Changing a nanobody against a DUF4177 domain

Target, a DUF4177 domain-containing protein from Verrucomicrobiota: MSKTYKVFIVEPEGIRVKGDDYSNILSKLLSDKLNDLSKEGWILSSIVPSMISDGCVVKLIVTIEKVIGD

Starting nanobody: QVQLQESGGGLVQAGGSLRLSCAASGTFSPGLTMGWYRQAPGKEREFVATINSRGSTDYADSVKGRFTISRDNAKNTVYLQMNSLKPEDTAVYYCAVILGGDPRDTINVAYWGQGTQVTVSS

The two are predicted to dock like this:
Amino acid sequence: MSKTYKVFIVEPEGIRVKGDDYSNILSKLLSDKLNDLSKEGWILSSIVPSMISDGCVVKLIVTIEKVIGD
Amino acid sequence: QVQLQESGGGLVQAGGSLRLSCAASGTFSPGLTMGWYRQAPGKEREFVATINSRGSTDYADSVKGRFTISRDNAKNTVYLQMNSLKPEDTAVYYCAVILGGDPRDTINVAYWGQGTQVTVSS
Repeated sequence: MSKTYKVFIVEPEGIRVKGDDYSNILSKLLSDKLNDLSKEGWILSSIVPSMISDGCVVKLIVTIEKVIGD
Repeated sequence: QVQLQESGGGLVQAGGSLRLSCAASGTFSPGLTMGWYRQAPGKEREFVATINSRGSTDYADSVKGRFTISRDNAKNTVYLQMNSLKPEDTAVYYCAVILGGDPRDTINVAYWGQGTQVTVSS
């Protein structure tokens, strides 16, 4: 049983100063995308936040996987 | 629940021009990159152009110099000015909101519009 992987980026623009909370925006975007992808057989593998500017989250790096080759 | 509504498609003679519009509504974040894609019959949907919230643009090689993307942030609307149209530009054109990353990879698209038909006759 083998798996294939894809990676996509969630990167809301307008990153604000430290302390801003983009959680509601990120959760909506991610939920919508993952639910669409699940219809094609994709499963969430990992989510890694990228924190470049003084601990501010600037993007999410999302890895998804799919079983191929029965 | 983002809704994207395209308009401005239609039938045009080769060498002619069309301007497409796409209005974004619903629970939309105005900081996201927007773009245009197209799909000709029997082909995969392909990247045409993007514009980010700061106005920076990118274009597919096949449309550079002929197409211009712009946006009006106050209206959450993106436009595609298509000049010097060719029969090869015939396709359904889709407005899109991009999650991030490389817009040439459609895995990075968050939301698609319904599409508007552009037909270029010779």

The site comprised a target strand and the following loop (Lys6 to Glu13), a helix face (Ile25 to Leu37) and Ile64 of another strand. Initially, the nanobody's CDR3 lay along the strand and against the helix, while CDR1 and CDR2 met target Glu13. Numbering is sequential along each chain, with no antibody scheme applied. Every structure and outcome here came from computation, not from an assay.

Step 1. For the L32R variant, the predicted strength of binding grew. In CDR1, Leu32 had packed against target Pro12 and Leu29. Arginine instead hydrogen-bonded to the backbone of target Glu11, packed against Glu13 and bonded to it through its own backbone. Binder Thr33 and Gly101 gained backbone bonds to the target, while Gly31 lost one. A long, positive hydrogen-bond donor plausibly suited this acidic loop. The variant became the current lead.

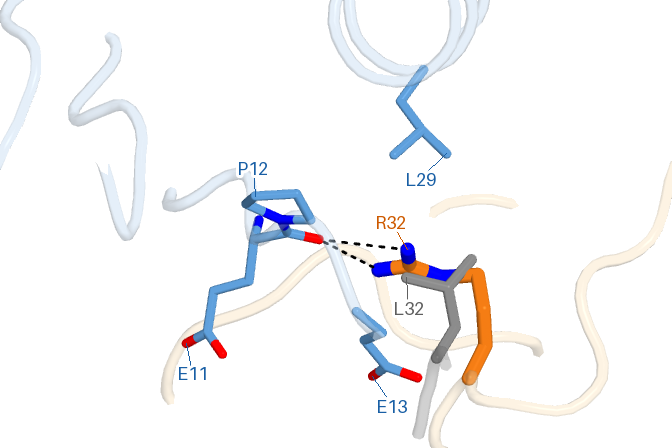
L32R near Glu11, Pro12, Glu13 and Leu29, with the old side chain gray, the new one orange and target residues blue. In every panel, a dashed line is a polar contact in that particular model; some don't hold up in repeat predictions, and the text doesn't count them.

Step 2. With S56G, modelled binding held steady. Neither serine nor glycine made lasting target contact from this CDR2 position, so the hydroxyl seemed dispensable. The lead stood.

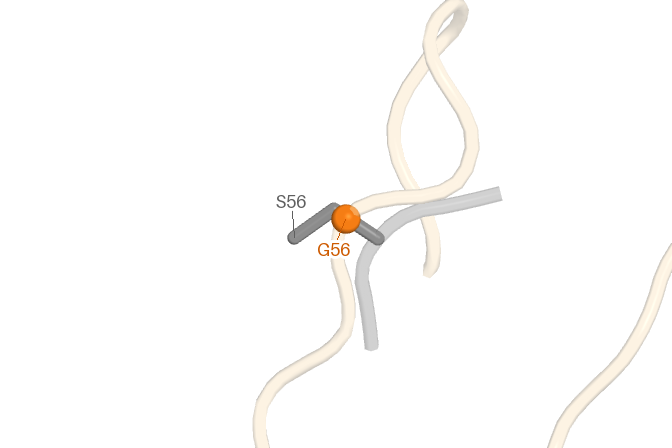
S56G, with no target residue close enough to be drawn.

Step 3. Against the current lead, G100R with I107L lost heavily on predicted binding. In CDR3, Gly100 had grazed target Ile9 and Glu11, while Ile107 had packed against Lys6 and Phe8 and bonded through its backbone to Lys33. The variant could not be placed reliably, and this step alone could not separate the two changes.

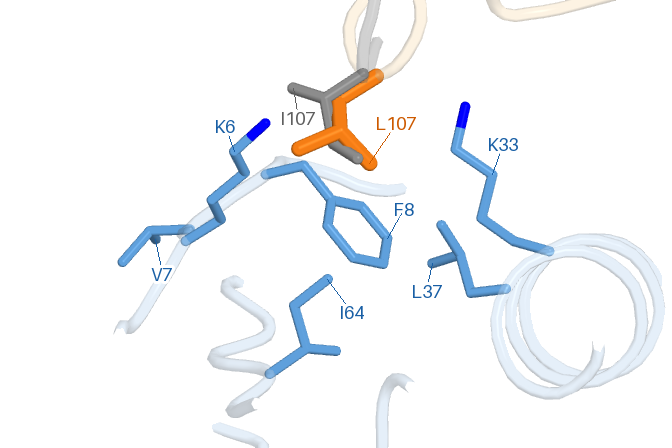
I107L with target Lys6, Phe8, Lys33 and Ile64.

Step 4. T27S with G100S weakened predicted binding relative to the current lead. Thr27 in CDR1 had only brushed target Lys28, and Gly100 had lain beside the strand. No dependable model of the complex emerged, and either change could have been responsible.

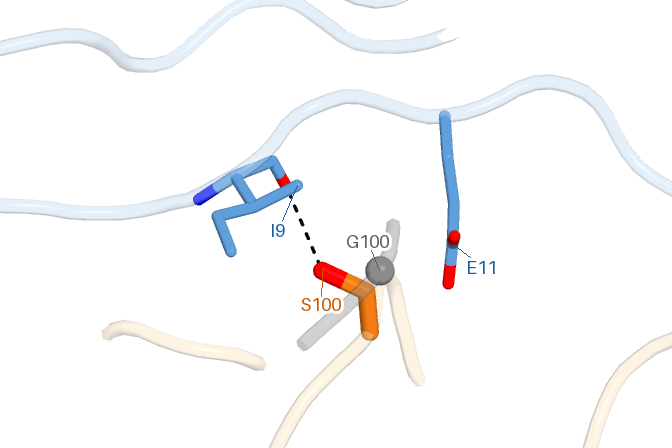
G100S beside target Ile9 and Glu11.

Step 5. For the variant combining I98W and V109W in CDR3, the computed strength of binding grew greatly. Ile98 had made no steady contact, whereas Trp98 packed against target Glu11 and Glu13, its broad ring presumably covering their aliphatic stems. Trp109 simply kept valine's backbone bond to target Lys33. Binder Arg32 gained packing on Leu29, and Leu99 lost it on Val10. Neither tryptophan was tested alone, so the credit belonged to the pair, which was carried into the new lead.

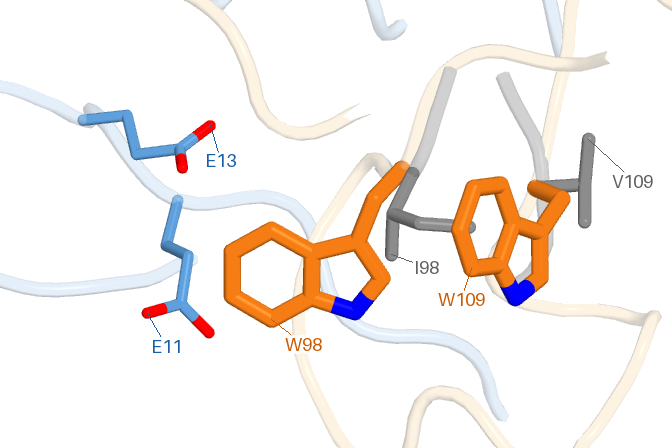
I98W and V109W with target Glu11 and Glu13.

Step 6. When N52D was tried, binding stayed level, according to the model. Both residues only skimmed target Glu13 from CDR2, perhaps too lightly for the added negative charge to matter. Asn52 was retained.

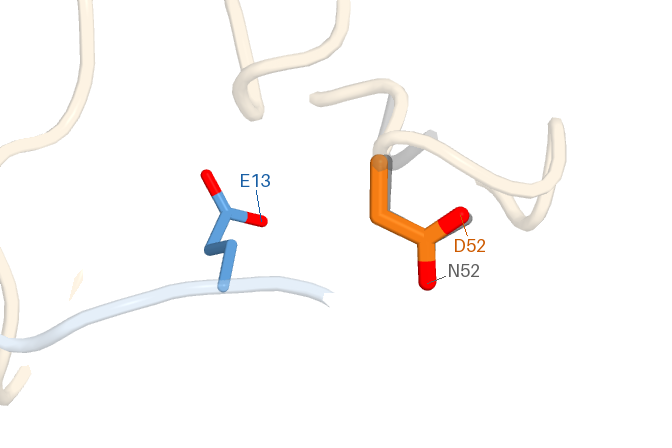
N52D near target Glu13.

Step 7. Against the current lead, the reversion R32L likely lost on binding. Arg32 now bonded to the backbone of target Glu11, formed a salt bridge with Glu13 and packed against Leu29; leucine kept only the packing. Binder Thr33 lost its bonds to Glu13, and Trp98 its contact with Glu11. New contacts from binder Asn52 and Ser53 to Glu13 apparently did not compensate, and arginine stayed.

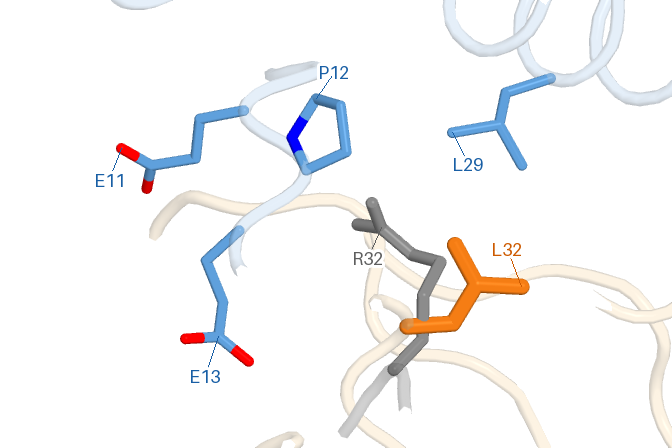
R32L with target Glu11, Pro12, Glu13 and Leu29.

Step 8. G101I left predicted binding far below that of the current lead. The backbone of Gly101 in CDR3 had bonded to target Glu11, but with isoleucine no trustworthy pose was found. A branched side chain may have crowded the strand or prevented a backbone shape that glycine adopts easily.

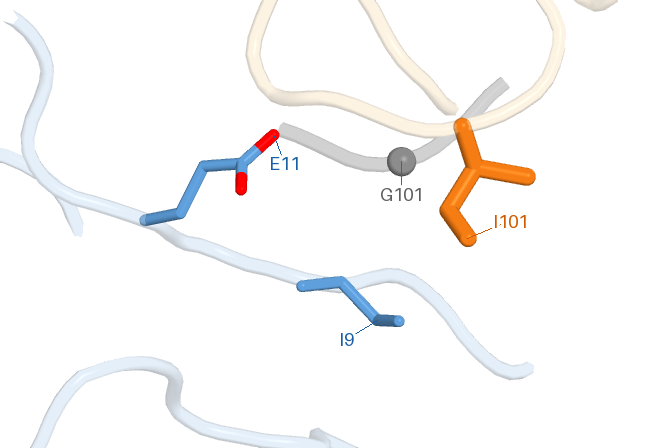
G101I beside target Ile9 and Glu11.

Step 9. For the A110Y variant, the predicted strength of binding shrank sharply. Ala110 in CDR3 had scarcely reached target Lys33. Tyrosine packed against Asp32, Lys33 and Asp36 on the helix and bonded to the Asp32 backbone, while binder Ile107 lost contact with Lys6. The contacts did not explain so large a fall: touching more of the target was no guarantee of improvement.

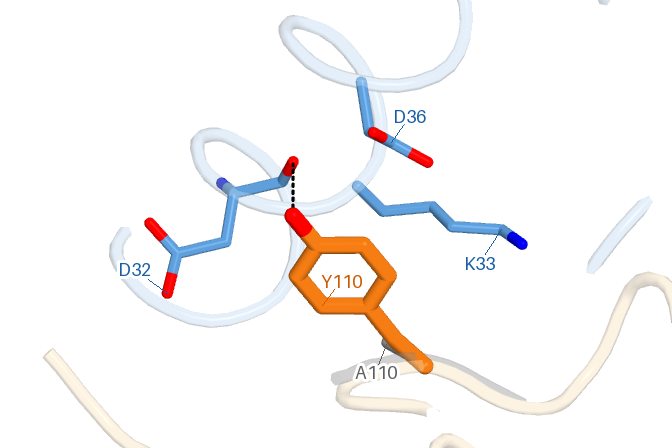
A110Y against target Asp32, Lys33 and Asp36.

Step 10. With N108I and Y111E together in CDR3, modelled binding dropped steeply. Asn108 had bonded to the backbone of target Ile9, and Tyr111 had packed against Leu29 and Asp32 while hydrogen-bonding to the latter. The variant had no reliable pose. Isoleucine lacks a polar side chain and glutamate could repel Asp32, so either might have done the damage.

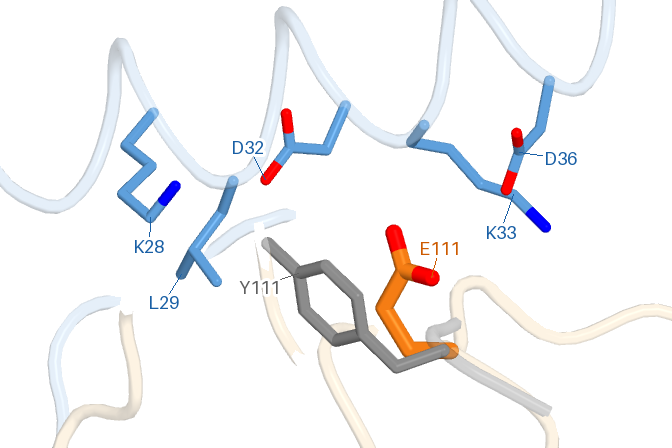
Y111E, laid onto the earlier design's pose, near target Leu29 and Asp32.

Step 11. Against the current lead, I107L alone likely tied on binding. Leucine preserved the packing on target Lys6 and Phe8 and the backbone bond to Lys33, and also reached Ile64; binder Phe28 gained contact with Lys28. This tolerance pointed to G100R as the likelier cause in step 3, although the lead had since changed. Ile107 was kept.

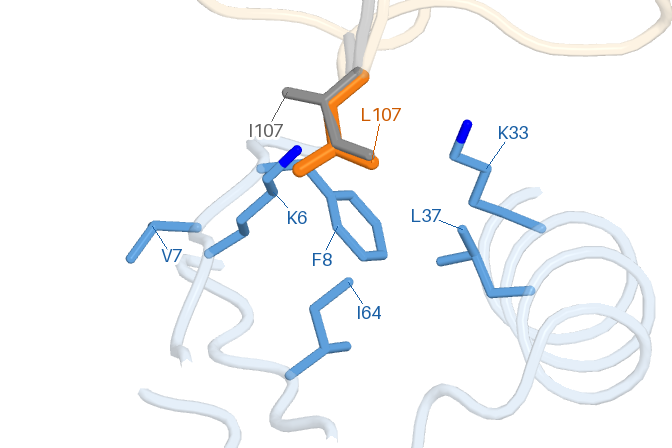
I107L among target Lys6, Phe8, Lys33 and Ile64.

Step 12. S53R left predicted binding about equal to the current lead's. Ser53 in CDR2 had made only glancing contact with target Glu13. Arginine bonded to that residue's backbone and packed against it and Gly14, but formed no salt bridge. The added contacts brought no evident benefit, and the change was not adopted.

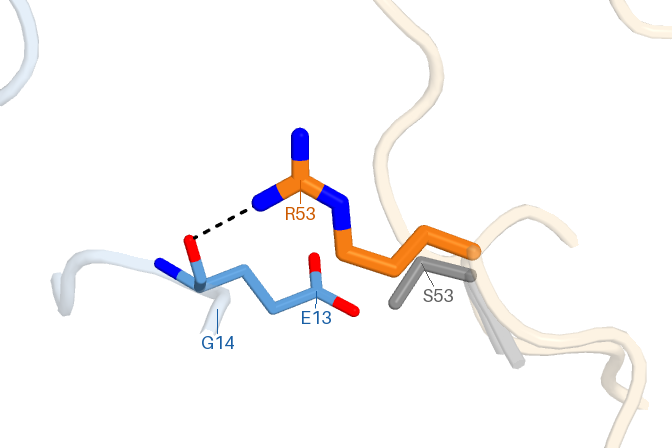
S53R with target Glu13 and Gly14.

Step 13. For the R32F variant, the computed strength of binding fell a long way. Phenylalanine packed against target Ile25 and Leu29 but gave up arginine's bond to Glu11 and salt bridge with Glu13. Binder Thr33 lost its backbone bond, and Trp98 left both glutamates, although Asn52 gained packing on Glu13. Extra hydrophobic contact with the helix seemed a poor exchange for holding the loop.

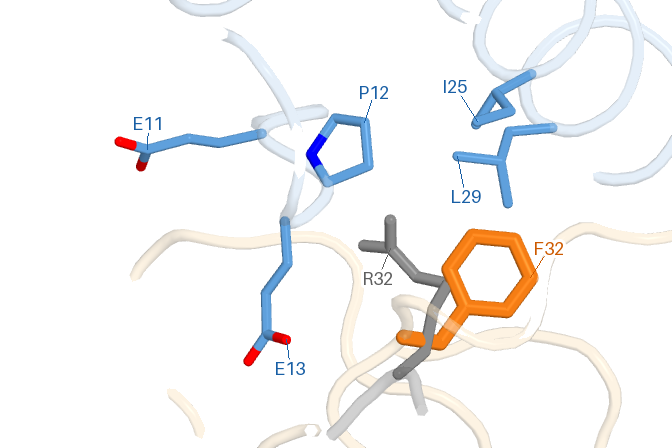
R32F with target Glu11, Glu13, Ile25 and Leu29.

Step 14. When Y111D was tried, binding dropped markedly, according to the model. Tyrosine's packing on the helix and hydrogen bond to target Asp32 gave way to a carboxylate close to that same acidic residue. Binder Arg32 also lost contact with Leu29. Repulsion and the missing ring probably both contributed, consistent with the glutamate in step 10.

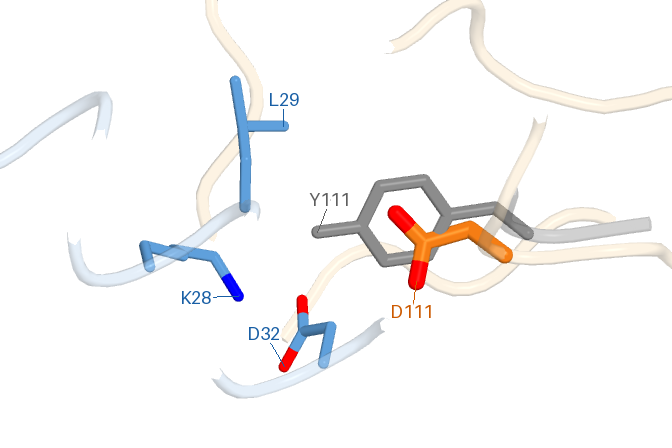
Y111D near target Lys28, Leu29 and Asp32.

Step 15. Against the current lead, G101L lost by a wide margin on predicted binding. Where glycine had bonded to target Glu11, leucine left the complex without a credible pose. As leucine branches farther from the backbone than isoleucine, the difficulty seemed more general than one side-chain shape.

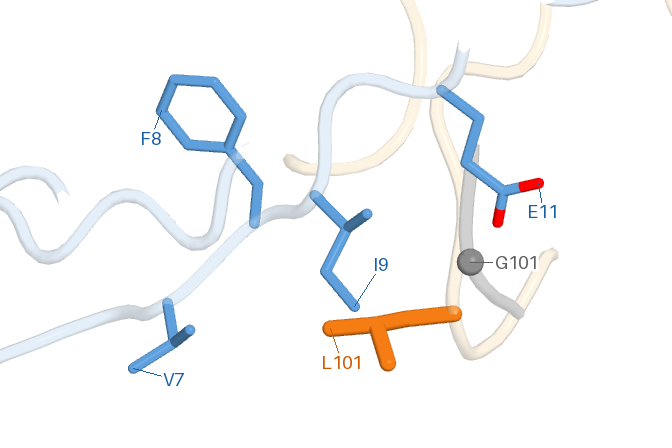
G101L beside target Val7, Phe8, Ile9 and Glu11.

Step 16. L99M with G101S greatly reduced predicted binding relative to the current lead. Leu99 in CDR3 had paired backbone to backbone with target Glu11 and packed against Leu29 and Lys33. The variant's placement was uncertain. Even serine may have been too much at position 101, but the methionine could not be excluded as the cause.

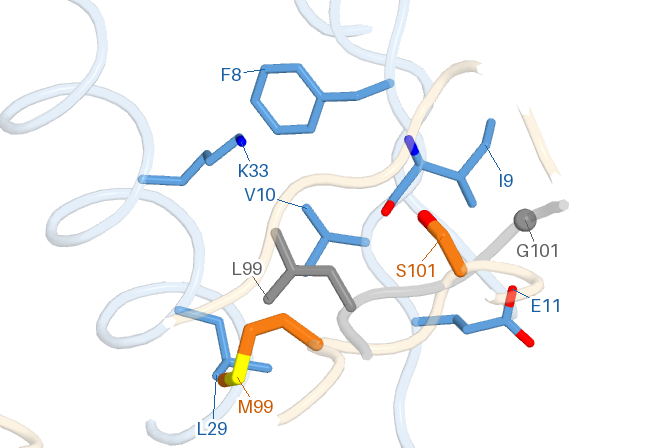
L99M and G101S, laid onto the earlier design's pose, near target Ile9, Glu11, Leu29 and Lys33.

Step 17. For the G100Q variant, the predicted strength of binding shrank severely. Gly100 in the lead paired with the backbone of target Ile9, whereas glutamine yielded no convincing pose. This single change, consistent with steps 3 and 4, suggested that the close approach to the strand depended on glycine's small size or flexibility.

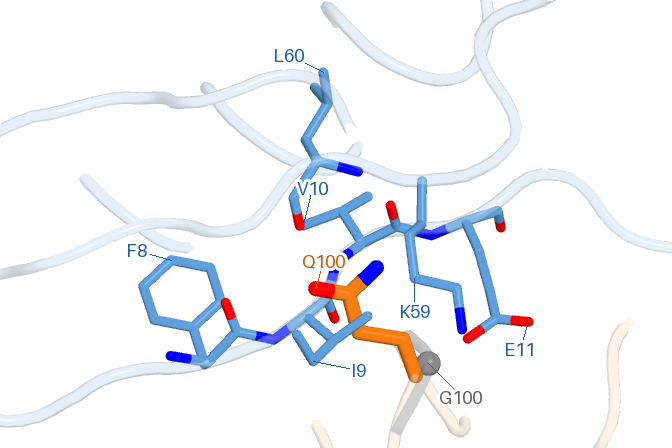
G100Q, laid onto the earlier design's pose, near target Phe8, Ile9, Val10 and Glu11.

Step 18. With R32M, modelled binding fell substantially. Methionine, long and flexible but uncharged, retained only arginine's packing on target Leu29. Binder Thr33 again lost its backbone bond and Trp98 its packing, despite new contacts from Thr27 to Lys28 and from Ser53 to Glu13. All three nonpolar replacements thus implied that arginine's charged tip mattered.

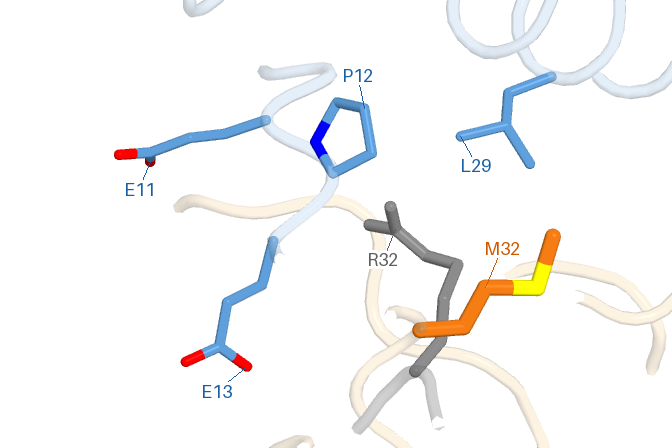
R32M with target Glu11, Pro12, Glu13 and Leu29.

Step 19. Against the current lead, G101I with N108Y lost badly on predicted binding. The original residues had bonded to target Glu11 and the Ile9 backbone, respectively, and the variant could not be positioned with confidence. G101I had been as damaging alone, so little could be learned about the tyrosine.

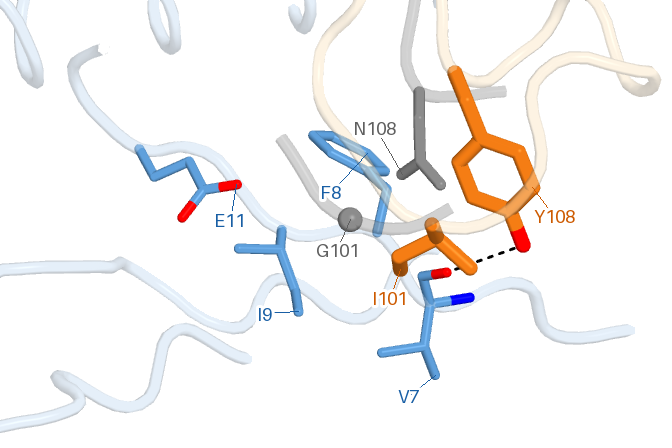
G101I and N108Y beside target Val7, Phe8, Ile9 and Glu11.

The best design came from step 5 and carried L32R, I98W and V109W. Its predicted binding was far stronger than the starting nanobody's, with moderate confidence in the modelled interface.

Final nanobody: QVQLQESGGGLVQAGGSLRLSCAASGTFSPGRTMGWYRQAPGKEREFVATINSRGSTDYADSVKGRFTISRDNAKNTVYLQMNSLKPEDTAVYYCAVWLGGDPRDTINWAYWGQGTQVTVSS

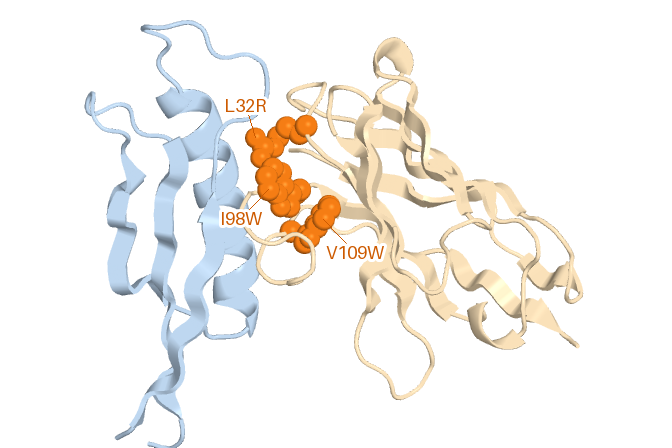
The final complex, with the target pale blue, the binder pale orange and side chains differing from the start as orange spheres.

At the target's acidic loop, the predictions favored arginine at binder position 32, engaging Glu11 and Glu13 alongside Thr33. They also favored the tryptophan pair at 98 and 109, of which only Trp98 packed on the target. Along the strand, they favored keeping Leu99, Gly100 and Gly101 for close backbone bonding, with Asn108 bonded to Ile9, though positions 99 and 108 were never varied alone. Isoleucine or leucine at 107 suited Phe8, and Tyr111 suited Leu29 and Asp32 on the helix.

The predictions argued against nonpolar residues at 32, side chains at 100 or 101, tyrosine at 110 and an acid at 111 facing target Asp32. The changes tried in CDR2 made little difference.